# Designing a minibinder for ribosomal protein bS16

How does a binder sit against a surface where long, positively charged side chains mingle with tyrosine rings and exposed backbone? Any polar group it covers loses contact with water, a cost that the new contacts must repay. This site on bS16, a bacterial protein of the small ribosomal subunit, poses that problem to a helical minibinder of 93 residues.

Target sequence: MSVKIKLRREGGKKKPSYKVVVIDSRKPRDGRFIEQLGYYQPISDPYIFKVDKEASLKWIEKGAQLSETVKNLFKKEGISKK

Starting binder: GVDEIKQGVLNVLKEFLNDIRNGKVKFELIPTIKRLIKQVQDKGLPPIYEEAPIQLLNIFEDFKDGIPPSKEDIIDDTEILIKLVKKQIKKDQ

Folding the sequences together gives this model.
């Protein structure tokens, strides 16, 4: 499967702010994403990481690849295949 | 020691910022960044020392995927991370 879950930086924000998105890794130049799963603000107080866990697990079960950063975040939140 | 690890995190952030300002993306920094993250984790240092270099890895992943953030956003984010690491270094002293 050529689908990846990754962080996409929200343009124009004054601090790190990301959407958690599902993309087709075969079409990276297109910039479009299949679905937004949530958002991530690493340096907020408090720290914010919010995702649709059910949707995320469905994509993982279909064989979506996780970027290294998403893999680490999902591990911290207890989102895994099993 | 831990002081060297903390300075290493700050130094790699500054090197990355300088590279981006000069229009350079040096993937050769990735092994250094991963080593620093492991060292920070092994010593149990305050979270910013781990989160800052992790954000650099995410930016490198975006470059590899062909969808990097704008240069302005990368610079802004990296400057904030440097500020927070400097603040934490002062707090630790």
């Amino acid at each position: 499967m050529s689908v990846k879950i990754k962080l996409r930086r929200e343009g124009g924000k004054k601090k790190p702010s990301y959407k958690v998105v599902v993309i087709d890794s075969r079409k990276p130049r297109d910039g479009r994403f299949i679905e937004q799963l949530g958002y991530y603000q690493p340096i907020s107080d408090p720290y914010i990481f919010k995702v649709d866990k059910e949707a995320s697990l469905k994509w993982i079960e279909k064989g979506a690849q996780l970027s290294e950063t998403v893999k680490n975040l999902f591990k911290k939140e207890g989102i895994s295949k099993k | 020691g831990v002081d060297e690890i903390k300075q290493g995190v700050l130094n790699v952030l500054k090197e990355f910022l300088n590279d981006i300002r000069n229009g350079k993306v040096k993937f050769e920094l990735i092994p250094t960044i991963k080593r620093l993250i492991k060292q920070v984790q092994d010593k149990g240092l305050p979270p910013i020392y781990e989160e800052a270099p992790i954000q650099l890895l995410n930016i490198f992943e975006d470059f590899k995927d062909g969808i990097p953030p704008s240069k302005e956003d990368i610079i802004d984010d990296t400057e904030i991370l440097i500020k927070l690491v400097k603040k934490q270094i002062k707090k630790d002293q």

All structures here are computer models, and all effects on binding are predicted from them rather than measured. Each round makes one mutation in the baseline, the best design so far.

## Acidic side chains of helices 3 and 4

Problem 1. Binder Glu61 lies against target Glu68 and hydrogen-bonds to target Thr69 and to the backbone of both residues. What does Glu61 to Leu do?

Solution. The variant ranks worse, and the baseline stays. The binder can no longer be placed with confidence, plausibly because a leucine side chain cannot supply those hydrogen bonds.

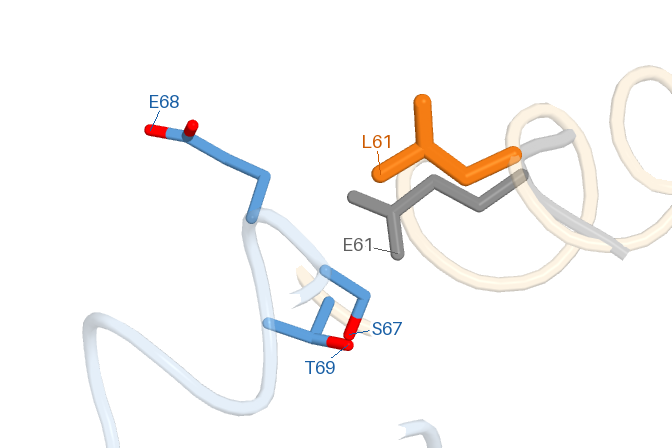
Glu61 to Leu, laid onto the earlier pose, with the old side chain gray, the new one orange, and target Ser67, Glu68 and Thr69 blue. These views use one predicted model apiece and draw its polar contacts as dashes; the description keeps to bonds found in a majority of the models.

Problem 2. In helix 4, binder Asp73 packs and forms a salt bridge with target Arg9, and hydrogen-bonds to the backbone of target Gly12. How does Asp73 to Ile fare?

Solution. It is predicted to improve binding and enters the baseline. Isoleucine gives up the polar bonds but still rests on Arg9, whose hydrocarbon stem probably suits a nonpolar neighbor. Shifts elsewhere may contribute: binder Lys34 and Leu57 now touch target Glu68, while binder Pro69 leaves Arg9.

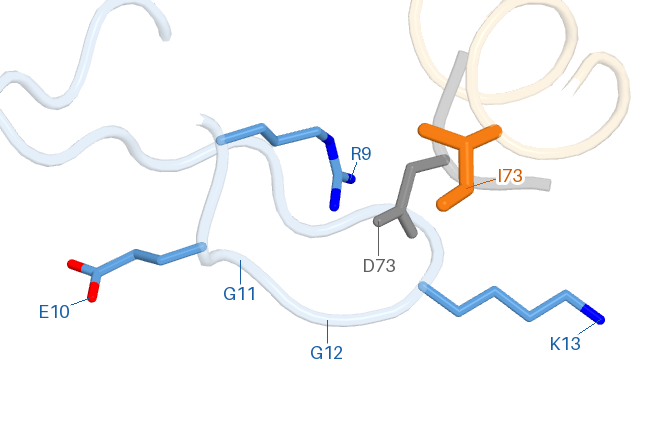
Asp73 to Ile beside target Arg9, Gly12 and Lys13.

Problem 3. Binder Glu50, in helix 3, leans on target Lys76 and pairs with its charge. Does the shortening in Glu50 to Asp matter?

Solution. The mutation is predicted to be tolerated, with no clear gain, so Glu50 stays. Aspartate loses the packing but keeps the salt bridge, which may be enough here.

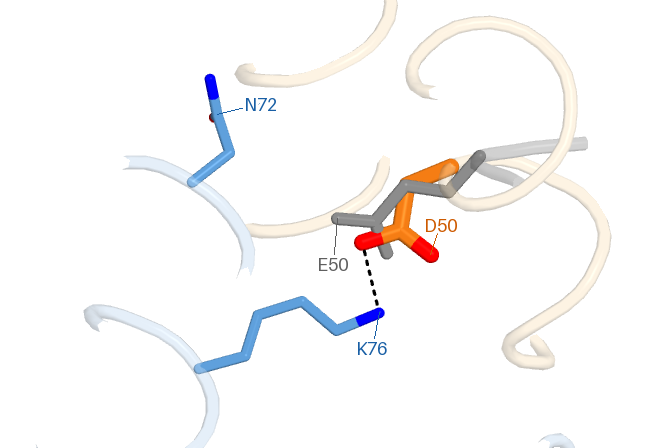
Glu50 to Asp near target Asn72 and Lys76.

Problem 4. Binder Asp77, in helix 4, forms a salt bridge with target Arg9 and touches target Pro16. What follows from Asp77 to Asn?

Solution. The calculation strongly disfavors it, and it is dropped. No reliable binding arrangement emerges. Since asparagine is nearly the same size as aspartate, the missing charge is the likely cause.

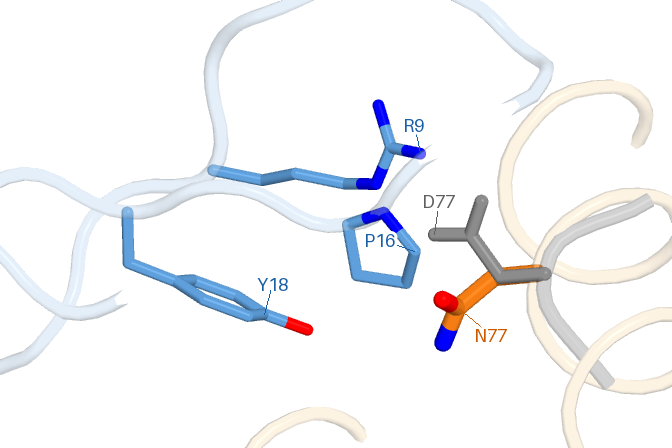
Asp77 to Asn with target Arg9, Pro16 and Tyr18.

## Along the target's helix and its basic stretch

Problem 5. Binder Ile54, in helix 3, only grazes target Tyr40, Thr69 and Asn72. What comes of Ile54 to Leu?

Solution. This variant ranks better and becomes the baseline. Leucine settles against Thr69 and Asn72. It has the same atoms as isoleucine but branches farther from the backbone, which appears to fit the target's helix more closely.

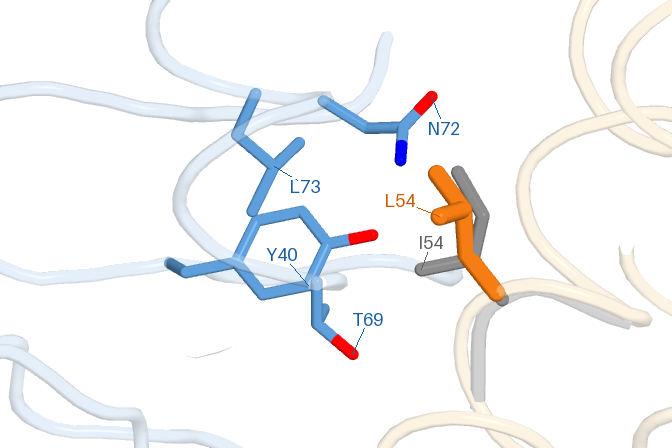
Ile54 to Leu among target Tyr40, Thr69, Asn72 and Leu73.

Problem 6. Binder Ile73 rests on target Arg9. How does Ile73 to Gln compare?

Solution. It ranks far worse, so isoleucine remains. Glutamine still touches Arg9, while binder Glu50 loses its packing against target Lys76. A flexible, polar side chain may cover the arginine stem less well, though the contacts hardly explain so large a drop.

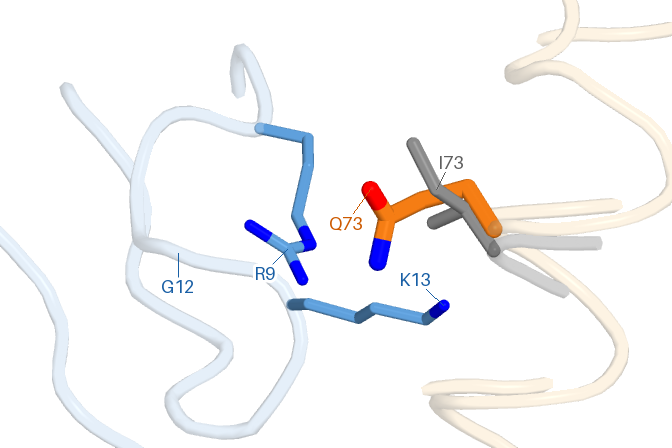
Ile73 to Gln beside target Arg9, Gly12 and Lys13.

Problem 7. Binder Leu57, in helix 3, lies against target Glu68. What is the effect of Leu57 to Tyr?

Solution. It is predicted to impair binding and is set aside. Tyrosine keeps the contact, but binder Lys34 loses its own with Glu68, perhaps crowded out by the ring.

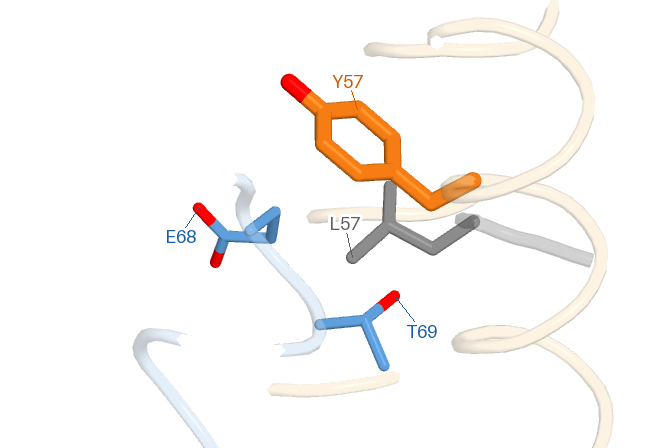
Leu57 to Tyr next to target Glu68 and Thr69.

Problem 8. Binder Asp76, in helix 4, sits at the fringe of target Lys13 and Lys14. Where does Asp76 to Gln rank?

Solution. It ranks about level with the baseline, which is retained. Glutamine packs against Lys14 and hydrogen-bonds to its backbone, but binder Ile80 loses contact with that lysine. The gain and loss may cancel.

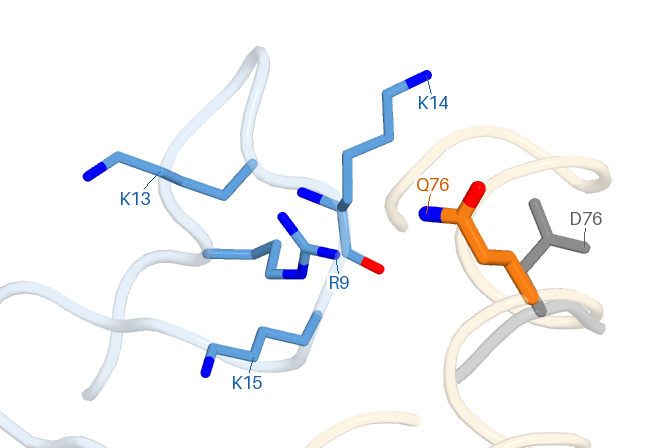
Asp76 to Gln with target Arg9, Lys13, Lys14 and Lys15.

## The middle of helix 3

Problem 9. Binder Asn58 nestles against target Leu7 and Thr69, with a backbone hydrogen bond to the latter. What happens with Asn58 to Glu?

Solution. The mutation is predicted to be very damaging and is discarded. Glutamate hydrogen-bonds to target Ser67, Thr69 and the Leu7 backbone, while binder Glu51 loses its bond to target Tyr40. The new bonds probably fail to repay the cost of enclosing a larger, charged group.

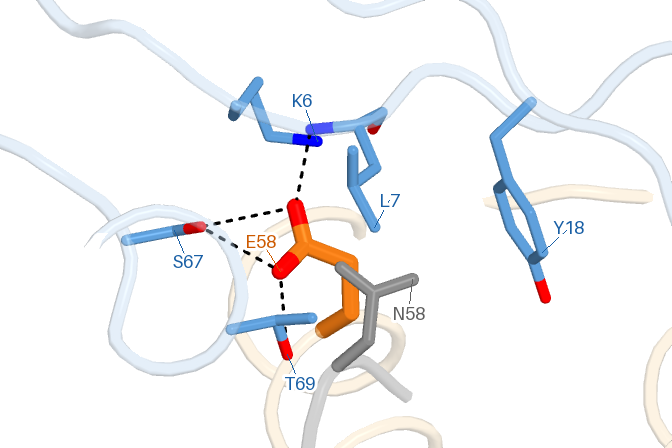
Asn58 to Glu among target Leu7, Ser67 and Thr69.

Problem 10. In the current baseline, binder Glu61 hydrogen-bonds to target Ser67 and Thr69 and to the backbone of target Glu68 and Thr69. How does Glu61 to Ser fare?

Solution. Serine ranks worse, and glutamate stays. The new side chain only brushes target Lys4, Lys6 and Ser67. Taken with the leucine result, this suggests that the position needs both reach and hydrogen bonding.

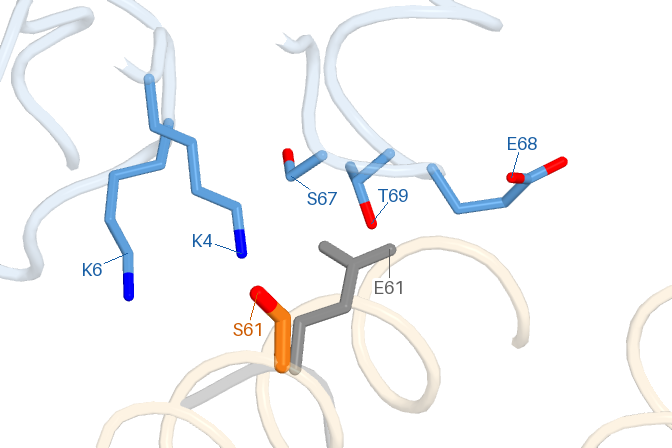
Glu61 to Ser near target Lys4, Lys6, Ser67, Glu68 and Thr69.

## Helix 4 opposite target Pro16 and Ile43

Problem 11. Binder Leu81 scarcely reaches target Ile43. What does Leu81 to Tyr bring?

Solution. The ranking hardly moves, and Leu81 is kept. The ring packs against target Pro16 and Ile43, so added contact alone does not guarantee a predicted gain.

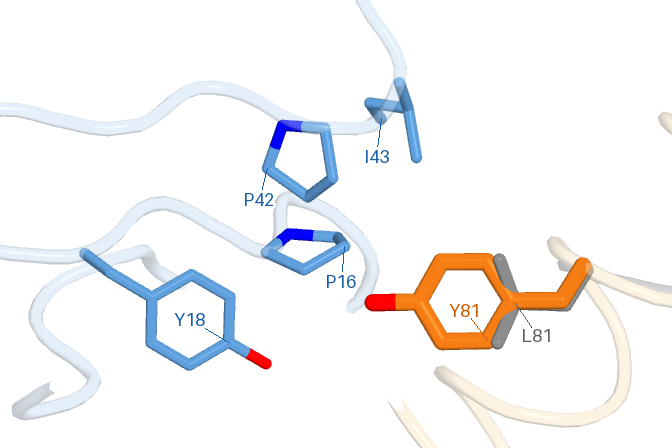
Leu81 to Tyr beside target Pro16, Tyr18, Pro42 and Ile43.

Problem 12. Binder Asp77 still pairs with target Arg9 and touches target Pro16. What results from Asp77 to Met?

Solution. The calculation disfavors it, leaving the baseline unchanged. The binder takes a different pose, with methionine against target Tyr39, Gln41 and Ile48. Losing the salt bridge may release helix 4 from its place.

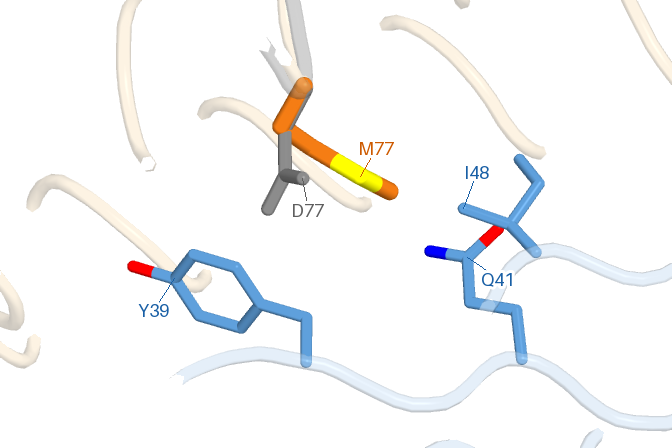
Asp77 to Met with target Tyr39, Gln41 and Ile48, the old binder laid onto the new pose.

Problem 13. With the same contacts to target Arg9 and Pro16 as the starting point, what about Asp77 to Pro?

Solution. Proline ranks far worse and is not kept. The model finds no dependable placement for the binder. Besides removing the charge, proline lacks the backbone NH used in helical hydrogen bonds and may distort helix 4.

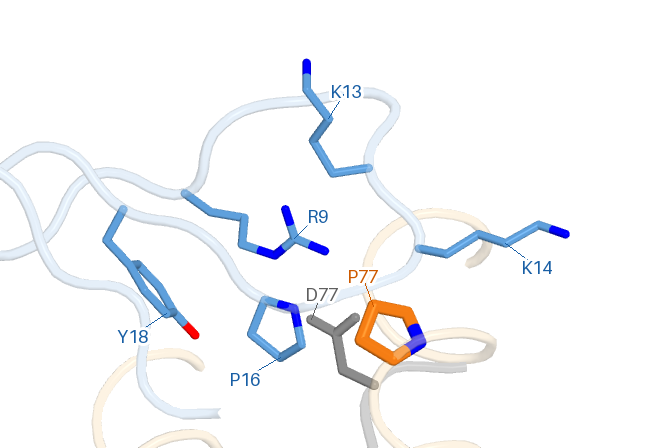
Asp77 to Pro near target Arg9, Pro16 and Tyr18.

## Polar positions facing the target's strands

Problem 14. At the end of helix 3, binder Asp65 forms salt bridges with target Lys4 and Lys6. What does Asp65 to Gly do?

Solution. It is predicted to be tolerated, without displacing the baseline. Glycine only skims target Pro28 and Arg29, but binder Phe63 gains a backbone hydrogen bond to Arg29, and binder Pro69 meets target Arg9. These may compensate, or the salt bridges may be worth little.

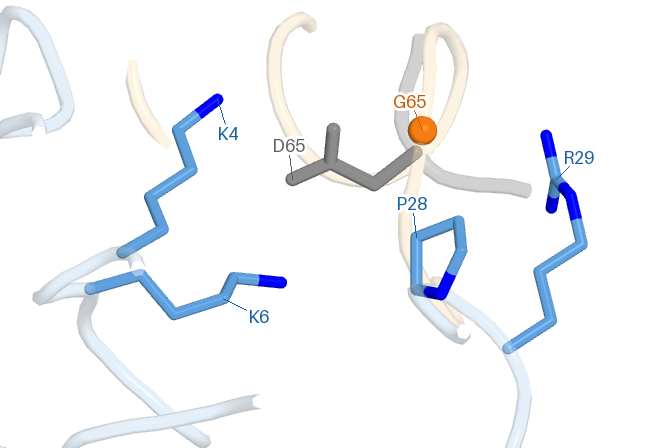
Asp65 to Gly with target Lys4, Lys6, Pro28 and Arg29.

Problem 15. Binder Asn58 touches target Leu7 and Thr69. How does the nonpolar substitution Asn58 to Met compare?

Solution. Binding is predicted to be impaired, so asparagine stays. Methionine additionally reaches target Tyr18 and Tyr40, but binder Gln55 loses its hydrogen bond to Tyr40. As with glutamate, a longer side chain seems to disturb nearby bonds.

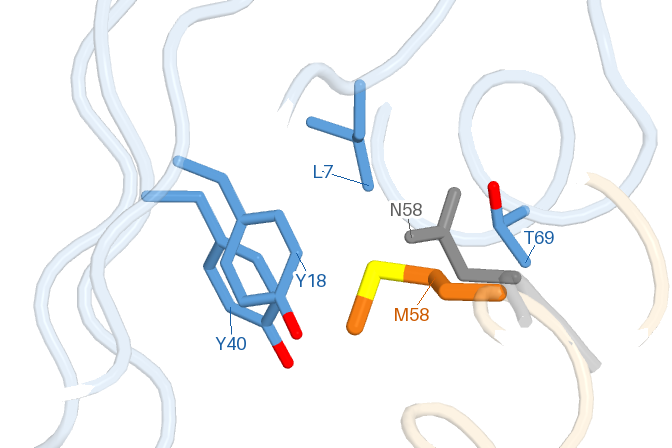
Asn58 to Met among target Leu7, Tyr18, Tyr40 and Thr69.

Problem 16. Asp77 to Phe puts a ring where the binder meets target Arg9 and Pro16. Where does it rank?

Solution. It ranks worse and is left behind. The pose changes, and phenylalanine lies on target Tyr39, Gln41 and Ile48, as methionine does. Every replacement tried here removes the negative charge, their likely shared fault.

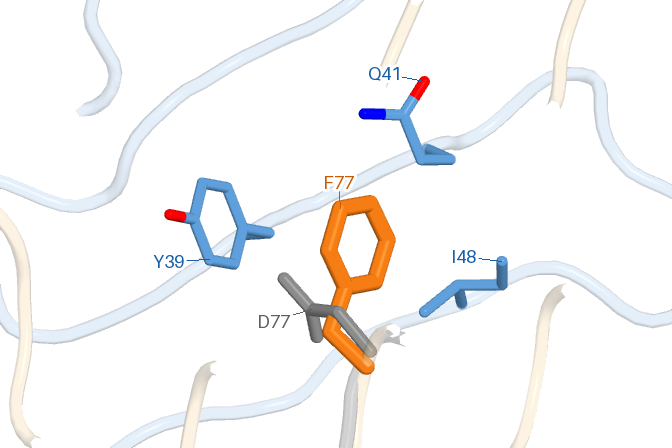
Asp77 to Phe with target Tyr39, Gln41 and Ile48, the old binder laid onto the new pose.

## The flanks of the interface

Problem 17. From helix 2, binder Lys34 leans on target Glu68. What follows from Lys34 to Tyr?

Solution. The mutation is strongly disfavored by the calculation, and lysine remains. Tyrosine makes only glancing contact with target Asn72, and binder Gln55 loses its hydrogen bonds to target Tyr18 and Tyr40. Replacing a flexible positive group near Glu68 with a ring may unsettle the wider interface.

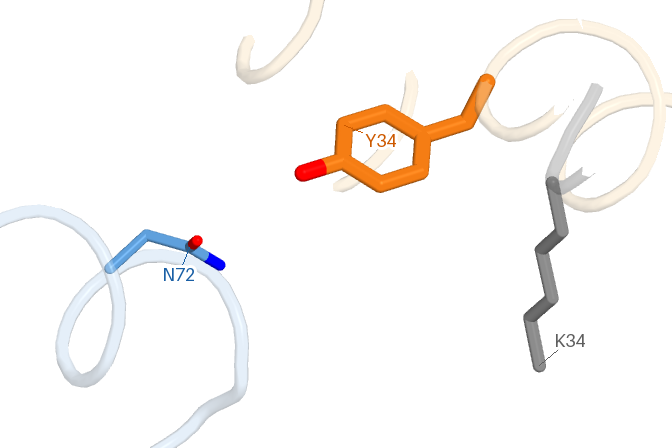
Lys34 to Tyr near target Asn72, the old binder laid onto the new pose.

Problem 18. Binder Glu51, in helix 3, touches target Tyr40 and Tyr47, hydrogen-bonds to Tyr40 and forms a salt bridge with target Lys76. What is the effect of Glu51 to Ile?

Solution. It is predicted to be highly advantageous and joins the baseline. Isoleucine packs against target Tyr40, Pro42 and Tyr47. These rings form a largely nonpolar patch, which probably suits a hydrocarbon better than a charge that must shed water.

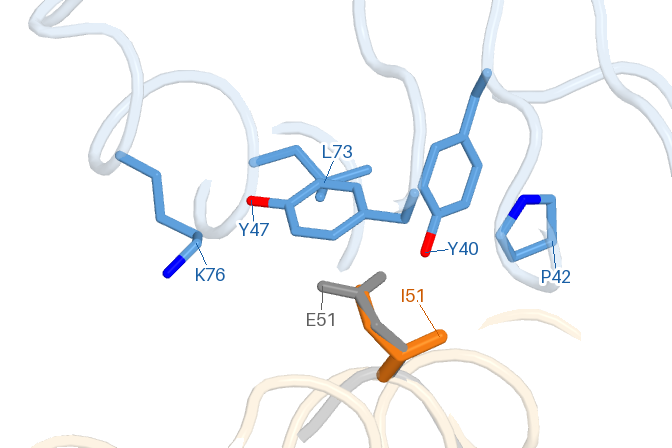
Glu51 to Ile among target Tyr40, Pro42, Tyr47 and Lys76.

Problem 19. Binder Glu72, in helix 4, lies against target Lys13 in a salt bridge. How does Glu72 to Gln fare?

Solution. The two rank about equally, and Glu72 stays. Glutamine makes no lasting contact with the target, suggesting that this salt bridge adds little, perhaps because water competes for it.

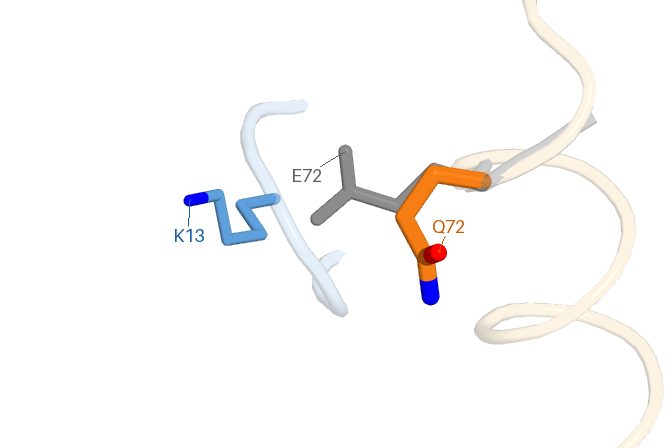
Glu72 to Gln beside target Lys13.

## The whole interface

The best design carries Asp73 to Ile, Ile54 to Leu and Glu51 to Ile. It ranks far better than the start, and its interface is predicted with confidence.

Final binder: GVDEIKQGVLNVLKEFLNDIRNGKVKFELIPTIKRLIKQVQDKGLPPIYEIAPLQLLNIFEDFKDGIPPSKEIIIDDTEILIKLVKKQIKKDQ

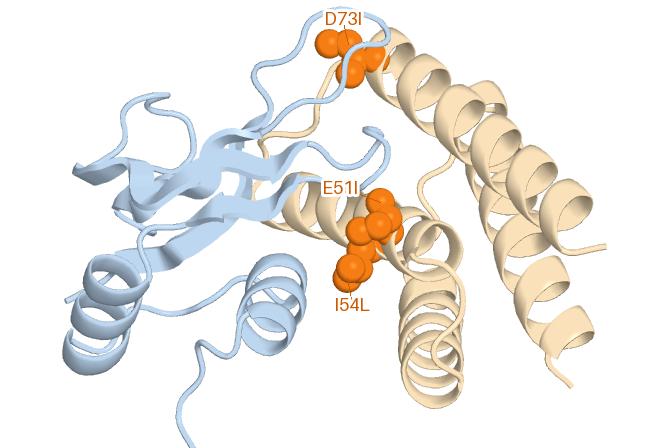
The final complex, with the target pale blue, the binder pale orange and the side chains that differ from the start as orange spheres.

The predictions favor medium-sized nonpolar side chains at three binder positions: Ile51 on the target's Tyr40, Pro42 and Tyr47, Leu54 on its Thr69 and Asn72, and Ile73 on its Arg9.

They also favor specific polar groups. Binder Asp77 supplies a negative charge to target Arg9, and compact binder Asn58 fits against target Leu7 and Thr69. Binder Glu61 outranks leucine and serine, although the final model shows it only packing against target Ser67. Binder Gln55 is never mutated, but losing its bonds to the target's tyrosines accompanies poorer rankings. Binder positions 50, 65, 72, 76 and 81 each tolerate the one alternative tried.

By these predictions, a binder should avoid uncharged residues at 77, longer side chains at 58, polar ones at 73, glutamate at 51, and tyrosine at 34 or 57. They favor keeping the charge paired with target Arg9 while covering the target's nonpolar surfaces with well-fitted hydrocarbon side chains.